Scientist: A tryptophan on a strand of our target, a DUF4291 domain-containing protein from Paenibacillus, lies among the basic side chains of the site. The target sequence is: MKRVPTYKGFYAKYTDRYVTVYQAFNHLIADEIMDKKTFGPSFKLDRMTWIKPSFLWMMHRSGWGSKNDQERILSIDLSREGFDYILSKAVLTKYKPKIHGSSAEWKAMLSESDVVCQWDPDRDIYGNKLDRRAIQLGLRGEAVQKYVNDWIHTINDITDMVHDCKRQISHGSFNSDLLPVEREYHTN

The starting nanobody, numbered sequentially rather than by an antibody scheme, is: QVQLVESGGGMVQPGGSLRLSCAASGFDFDDYYMSWVRRAPGKGPEWVSTISYSGVLISYADSVKGRFTISRDNAKNTLYLQMNSLKPEDTALYYCTADPEDSSNYESLGPDYWGQGTQVTVSS

A model of the two together, with the target as the first chain:
């Protein structure tokens, strides 16, 4: 398979050891996660799950936690090694002839991969498209198992912070210090 | 105006088959994951199946694996669900849904767009 285009970068909150990603869940799944400090029985390990490094993209997709079944926003710190492994295995969910060459080879790679990715314009606090990109990473199969069991370091429920941000934005009093500090992501 | 219109429901005996269709309009069909979600009497929504943009990635709930087949025709903007070996437990209102991502991993999914539903009743 040809590489993902190298000119597409994304922003994330990260250190040398950890990368922060976001997921939105319904109350049932989120309550189980926060009670057990890991994924509980309502989360289906045999289904694809998506992680997102961009906070504002997650806000755009979840409607700042207002959409049904996306009412809870979790911040999840992954090991840097686990996140970089995910990136190294990701296959684009759409065929791009300049990247993939053969459609048949791309289909085979995609159907066999435990990690898929999608690119979208990143968003500002008002939901407007930015020039920079956001990556969405879909995990399934063995990748979900490793994510849940090996790569997660810390899980925080940030739903209250998300609601505070939205209220401030609506009132024109937004304190940008509430946003995670994101920078262009570079693999080690 | 986004519209998702399901059809093909009806009454059928156990062991029978039905084919559901969902006609989509008002958005770029090729840019959406399509799913079937069902709601049985007295129950909340249950995810049934999801199909990616090109049809390469397909997933099913355990309760329907081997019996149901999802497909899509991007030239006709239509989603299908072939349901074979139907059981009384499959009785439900079946919704067509669209979302830019795979939303299969949550029992109460929040896809961007929902159809009105088509009734499937399996009884002797």
């Amino acid at each position: 398979m040809k590489r993902v285009p190298t000119y597409k970068g994304f922003y994330a909150k990260y250190t040398d050891r950890y990368v922060t990603v976001y997921q939105a869940f319904n109350h049932l799944i989120a309550d189980e996660i926060m009670d057990k400090k890991t994924f509980g029985p309502s989360f289906k390990l045999d289904r694809m799950t998506w992680i997102k490094p961009s906070f504002l993209w997650m806000m755009h997709r979840s409607g700042w936690g207002s959409k049904n079944d996306q009412e809870r926003i979790l911040s999840i710190d992954l090991s840097r090694e686990g996140f970089d492994y995910i990136l190294s295995k990701a296959v684009l969910t759409k065929y791009k002839p300049k990247i993939h060459g053969s459609s048949a080879e791309w289909k085979a790679m995609l159907s066999e991969s435990d990690v898929v990715c999608q690119w979208d314009p990143d968003r500002d606090i008002y939901g407007n498209k930015l020039d920079r990109r956001a990556i969405q990473l879909g995990l399934r199969g063995e990748a979900v198992q490793k994510y849940v069991n090996d790569w997660i370091h810390t899980i925080n429920d940030i739903t209250d912070m998300v609601h505070d941000c939205k209220r401030q934005i609506s009132h024109g009093s937004f304190n940008s210090d509430l946003l995670p500090v994101e920078r262009e992501y570079h693999t080690n | 105006q986004v519209q998702l219109v399901e059809s093909g429901g009806g009454m059928v005996q156990p062991g029978g088959s039905l084919r559901l269709s969902c006609a989509a309009s008002g958005f770029d069909f090729d840019d959406y994951y399509m799913s079937w979600v069902r709601r049985a009497p007295g129950k909340g929504p249950e995810w049934v199946s999801t199909i990616s943009y090109s049809g390469v990635l397909i997933s099913y709930a355990d309760s329907v694996k081997g019996r149901f087949t999802i497909s899509r025709d991007n030239a006709k903007n239509t989603l299908y669900l072939q349901m074979n070996s139907l059981k009384p437990e499959d009785t439900a209102l079946y919704y067509c849904t669209a979302d830019p991502e795979d939303s299969s991993n949550y029992e109460s999914l929040g896809p961007d767009y929902w159809g009105q539903g088509t009734q499937v009743t399996v009884s002797s």

How do they meet?

Colleague: The binder's CDR3 covers that tryptophan, target Trp50, and reaches target Arg47, Lys52 and Arg61, while CDR2 rests against a helix. All structures and outcomes here are computed predictions, not measurements.

Scientist: The first trial is P100R+S108N, in CDR3. What happens?

Colleague: Binder Pro100 rests on target Arg61 and makes a backbone hydrogen bond to target Gln118, while binder Ser108 grazes target Asp69. The variant is predicted to bind more weakly. It has no reliable pose. Arginine beside arginine may be repulsive, but either mutation could be responsible.

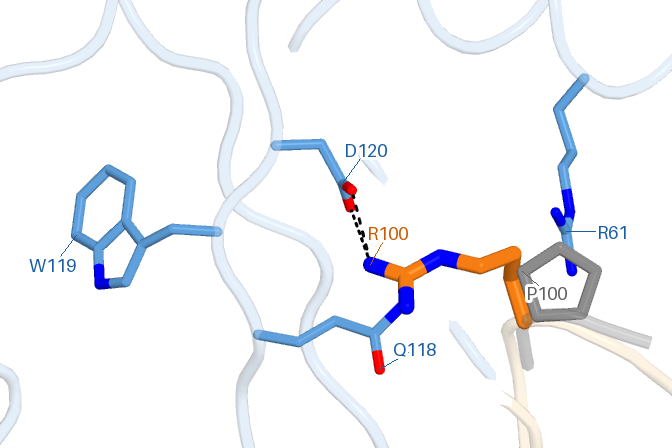
P100R near target Arg61, Gln118 and Asp120, with the old side chain gray, the new one orange and target residues blue. In every panel, a dashed line is a polar contact in that particular model; the text goes by what most predictions agree on, which may be fewer bonds.

Scientist: What about S104F?

Colleague: Binder Ser104, in CDR3, forms a backbone hydrogen bond with Arg47 in a target loop. Predicted affinity decreases. No dependable pose emerges, so I can only suggest that the ring crowds this spot.

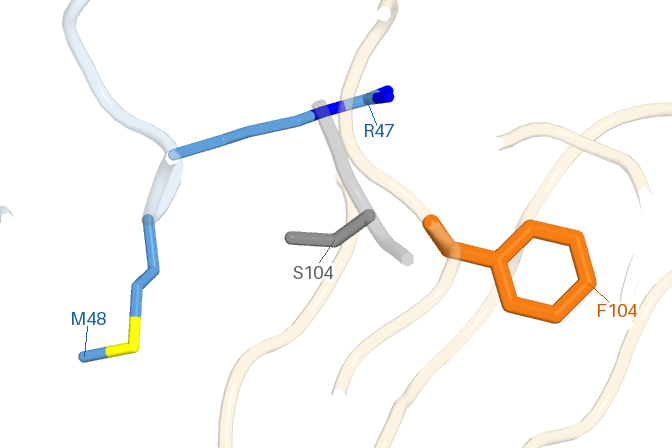
S104F beside target Arg47 and Met48.

Scientist: And P100D, replacing the proline against target Arg61 and Gln118 with an acid?

Colleague: It underperforms the start in silico, and its placement is uncertain. Aspartate could complement the arginine's charge, so proline's shape and rigidity may matter more here.

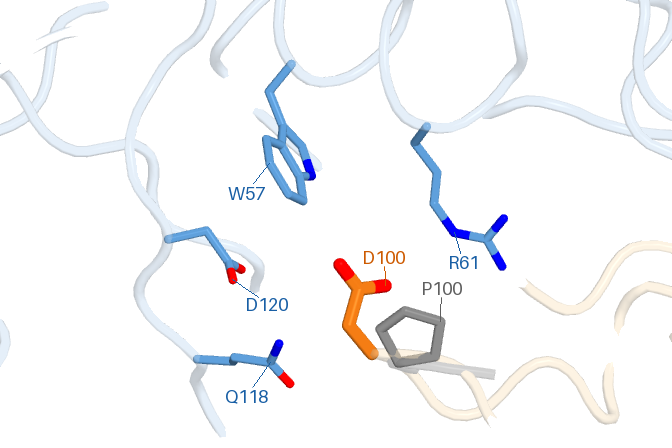
P100D among target Trp57, Arg61, Gln118 and Asp120.

Scientist: How does V56D+E107D fare?

Colleague: Binder Val56, in CDR2, lies against Trp106, Lys107, Leu110 and Ser111 of the target helix, and CDR3 Glu107 pairs with target Arg47. The modelled interaction gets weaker, with no trustworthy pose. Burying charge against a largely hydrophobic patch could be costly, as could shortening the acid in a salt bridge.

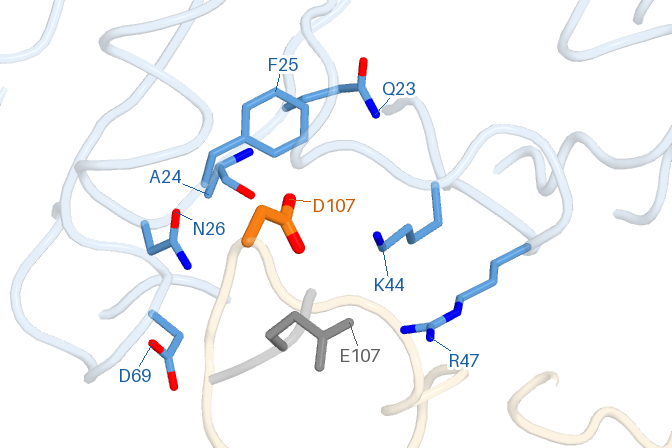
E107D, laid onto the earlier design's pose, near target Phe25, Asn26, Lys44 and Arg47.

Scientist: What does Y33W do?

Colleague: Binder Tyr33, in CDR1, only brushes target Trp50, Thr93 and Gln118. The variant is predicted to bind far more tightly and becomes the best design so far. The new tryptophan packs against target Trp50 and hydrogen-bonds to target Gln118. Its larger ring probably fills space that tyrosine leaves open.

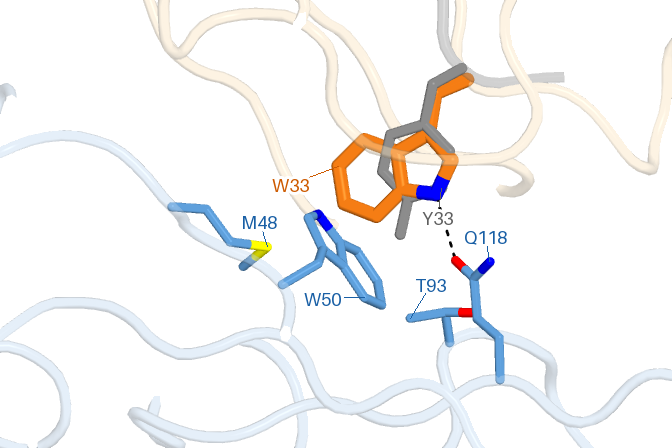
Y33W with target Met48, Trp50, Thr93 and Gln118.

Scientist: With Y33W in place, what comes of D99S?

Colleague: Binder Asp99, in CDR3, forms a salt bridge with target Arg61. Predicted affinity is about unchanged, and the mutation is not kept. Serine hydrogen-bonds to the same arginine, binder Leu109 now leans on it too, and binder Glu107 meets target Ile29 and Phe43. These contacts may offset the lost charge pair.

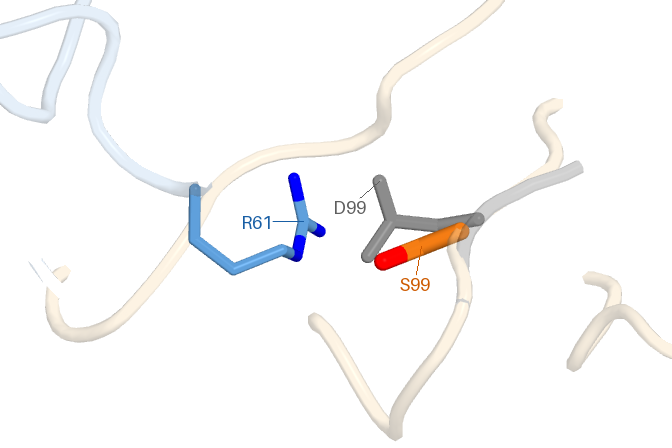
D99S beside target Arg61.

Scientist: And L57E+E101D?

Colleague: CDR2 Leu57 touches target Leu110, while CDR3 Glu101 lies on target Trp50 and bridges to target Lys52 and Arg61. The modelled interaction gets much weaker. Without a credible pose, I can't say whether the cost comes from charging a hydrophobic contact, shortening the acid, or both.

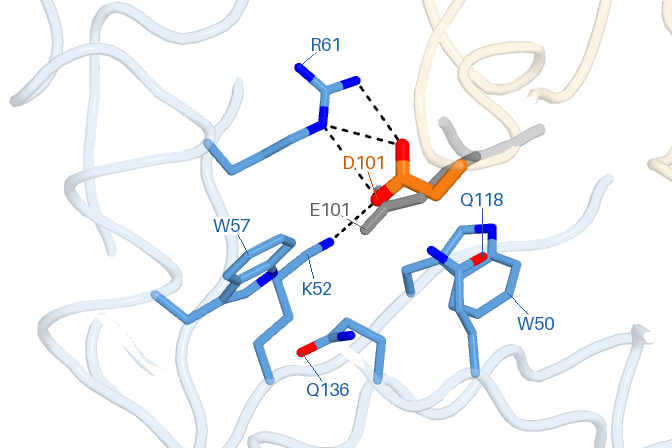
E101D among target Trp50, Lys52, Arg61 and Gln136.

Scientist: What about Y53Q, in CDR2?

Colleague: Binder Tyr53 sits against target Thr93, Lys94 and Gln118, hydrogen-bonding to the last. Predicted affinity increases, so Y53Q joins Y33W. Glutamine keeps that bond and the lysine contact, and adds a hydrogen bond to target Thr93. A flexible amide seems to suit this polar patch better than a ring.

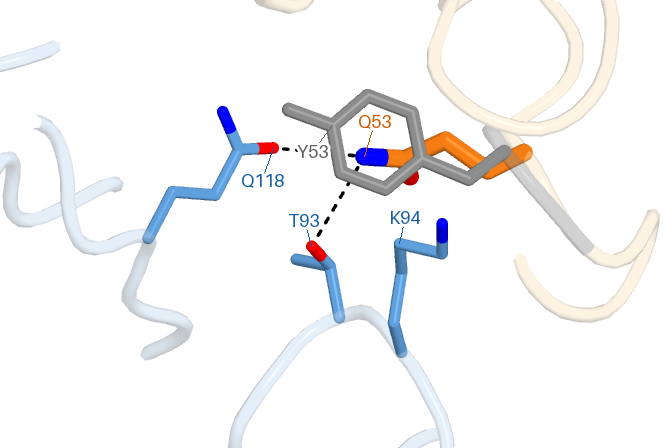
Y53Q with target Thr93, Lys94 and Gln118.

Scientist: Suppose W33Y now restores the tyrosine?

Colleague: Binder Trp33 here contacts target Met48 and Trp50 and hydrogen-bonds to target Gln118. The reversion underperforms the best design so far in silico. Tyrosine retains only the Trp50 contact, although binder Tyr106 gains one with target Phe25. Tryptophan stays, apparently because it supplies packing and a hydrogen bond together.

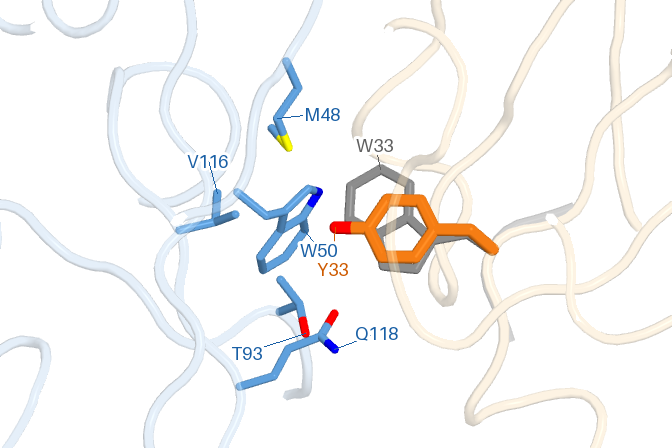
W33Y near target Met48, Trp50 and Gln118.

Scientist: How does P100L+E101D compare?

Colleague: Binder Pro100 still engages target Arg61 and Gln118, and binder Glu101 engages target Trp50 and Lys52. This pair is predicted to bind more weakly. Leucine only skims the proline's partners, while aspartate pairs with target Arg61 and gives up the glutamate's contacts. Either loss could explain the result.

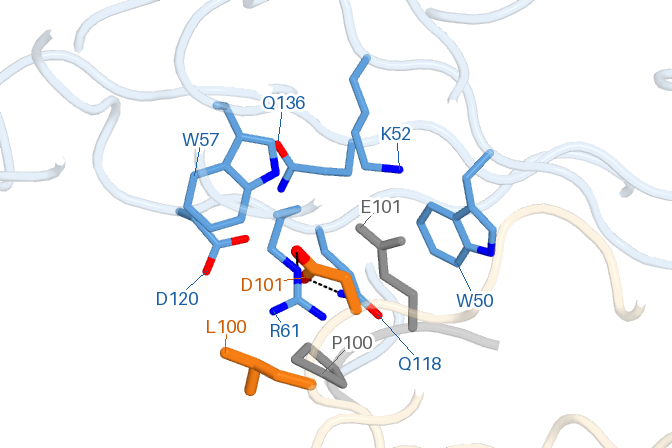
P100L+E101D among target Trp50, Lys52, Arg61 and Gln118.

Scientist: And S104I, at the serine whose backbone bonds to target Arg47?

Colleague: Predicted affinity decreases. Isoleucine finds no consistent partner, binder Asp102 loses its packing with target Met48, and binder Asn105 loses target Phe43. As with phenylalanine, a bulky hydrophobic group may distort this stretch of CDR3.

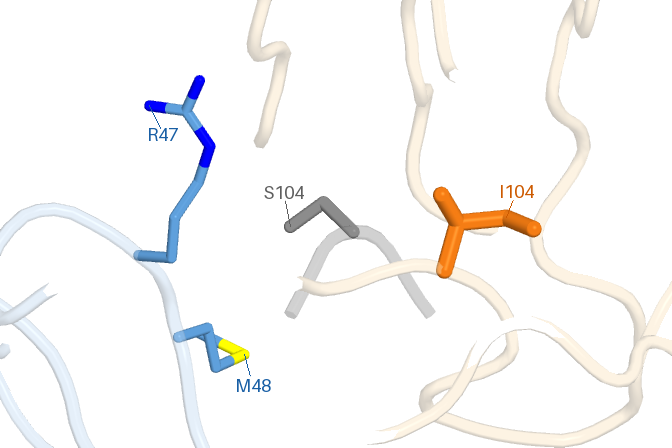
S104I beside target Arg47 and Met48.

Scientist: What happens with E107G+G110A, both in CDR3?

Colleague: In the best design so far, binder Glu107 merely grazes target Ile29, and binder Gly110 grazes target Asn68 and Gln70. The variant outperforms that design in silico, and both mutations carry forward. Binder Gly107 forms a backbone-to-backbone hydrogen bond with target Asn26, and binder Ser108 settles on target Phe25. The alanine only brushes target Asn68, Asp69 and Gln70. Glycine may let the loop approach more closely, though this trial doesn't separate the mutations.

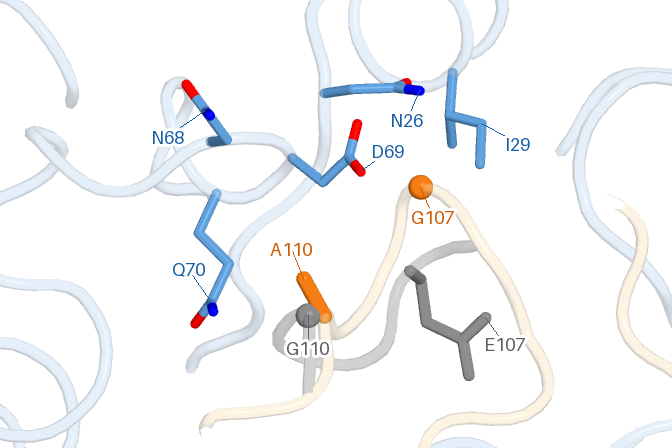
E107G+G110A, with the old binder laid onto the new pose, near target Asn26, Ile29, Asn68, Asp69 and Gln70.

Scientist: Then G107L, replacing the glycine bonded to target Asn26?

Colleague: The modelled interaction gets weaker. The bond disappears, leucine hardly reaches target Asn26 and Ile29, and binder Asp102 stops packing against target Trp50. That fits the idea that a large side chain obstructs the backbone's approach.

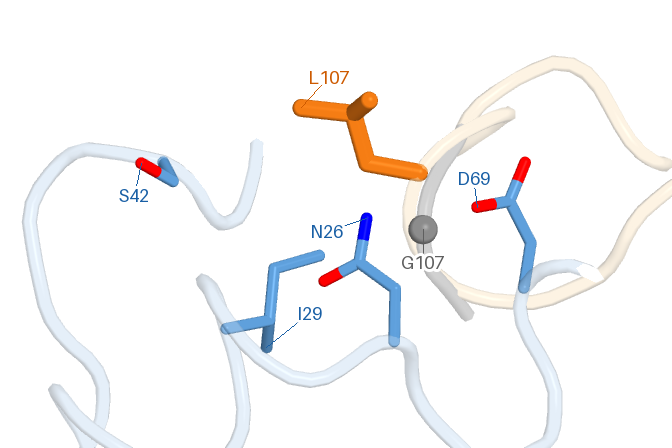
G107L near target Asn26, Ile29, Ser42 and Asp69.

Scientist: What does D102K do?

Colleague: Binder Asp102, in CDR3, rests on target Met48 and Trp50, with a backbone hydrogen bond to the latter. Predicted affinity decreases sharply. Lysine keeps that bond and the methionine contact but loses the tryptophan packing. Binder Ser104 also loses its bond to target Arg47, and binder Asn105 lets go of target Lys44. A positive charge near these basic residues plausibly displaces the loop.

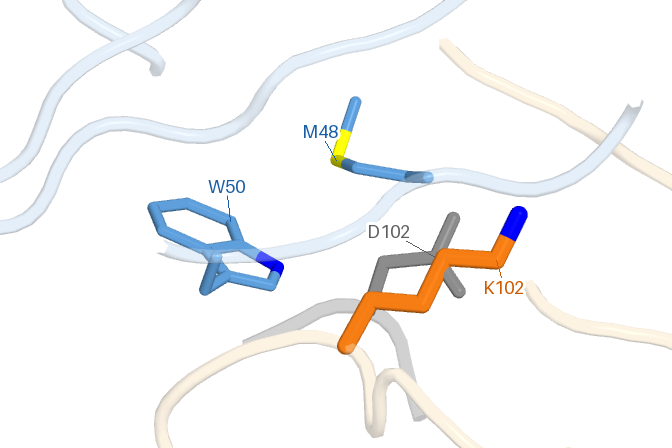
D102K beside target Met48 and Trp50.

Scientist: And N105Y?

Colleague: Binder Asn105, also in CDR3, nestles against target Phe43, Lys44 and Arg47, hydrogen-bonding to the lysine's backbone. The variant is predicted to bind more weakly. Tyrosine contacts target Phe25 and Phe43 but lacks that bond, and binder Ser108 loses target Phe25. Target Arg47 gains a salt bridge with binder Asp102 and a hydrogen bond with binder Ser104, apparently too little to replace the small amide's fit.

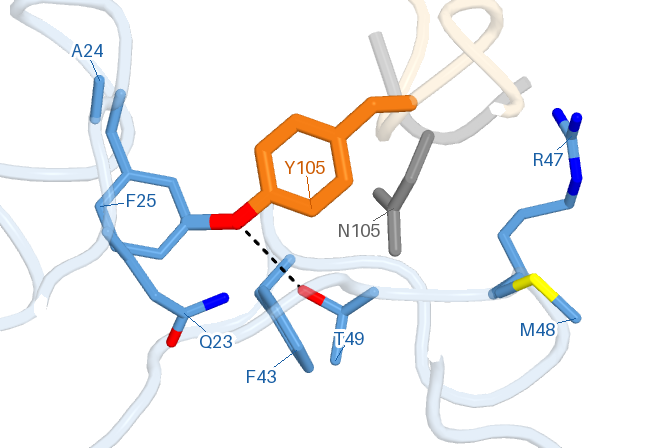
N105Y among target Phe25, Phe43, Arg47 and Met48.

Scientist: Which design comes out best overall?

Colleague: Y33W+Y53Q+E107G+G110A, which has a confidently modelled interface and is predicted to bind far more tightly than the start. Its sequence is: QVQLVESGGGMVQPGGSLRLSCAASGFDFDDYWMSWVRRAPGKGPEWVSTISQSGVLISYADSVKGRFTISRDNAKNTLYLQMNSLKPEDTALYYCTADPEDSSNYGSLAPDYWGQGTQVTVSS

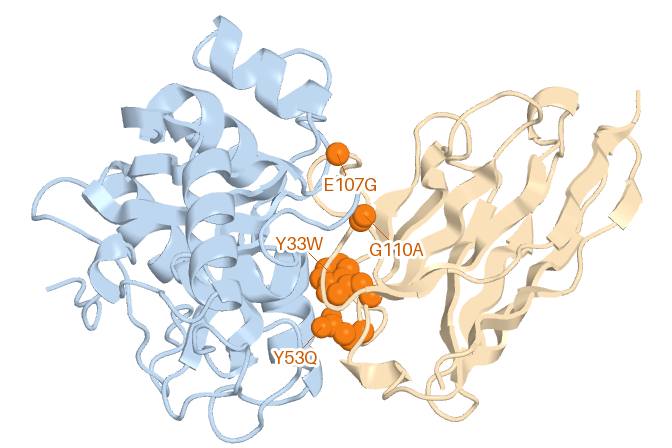
The whole final complex, with the target pale blue, the binder pale orange and side chains that differ from the start as orange spheres.

Scientist: So what does this target want from a binder?

Colleague: The predictions favor tryptophan at binder position 33, against target Met48, Trp50 and Gln118, and glutamine at 53, bonding to target Thr93 and Gln118. In CDR3 they favor Pro100, acidic Asp102, small polar Ser104 and Asn105, and Gly107 for a close backbone approach, accompanied by Ala110, whose own contribution is unknown. Binder position 99 accepts aspartate or serine. Keeping the binder's hydrophobic Val56 and Leu57 on the helix, and its long acid Glu101 by target Lys52 and Arg61, also looks sensible, though those change only in paired trials. The predictions argue against bulky replacements at binder positions 104, 105 and 107, and especially against lysine at 102.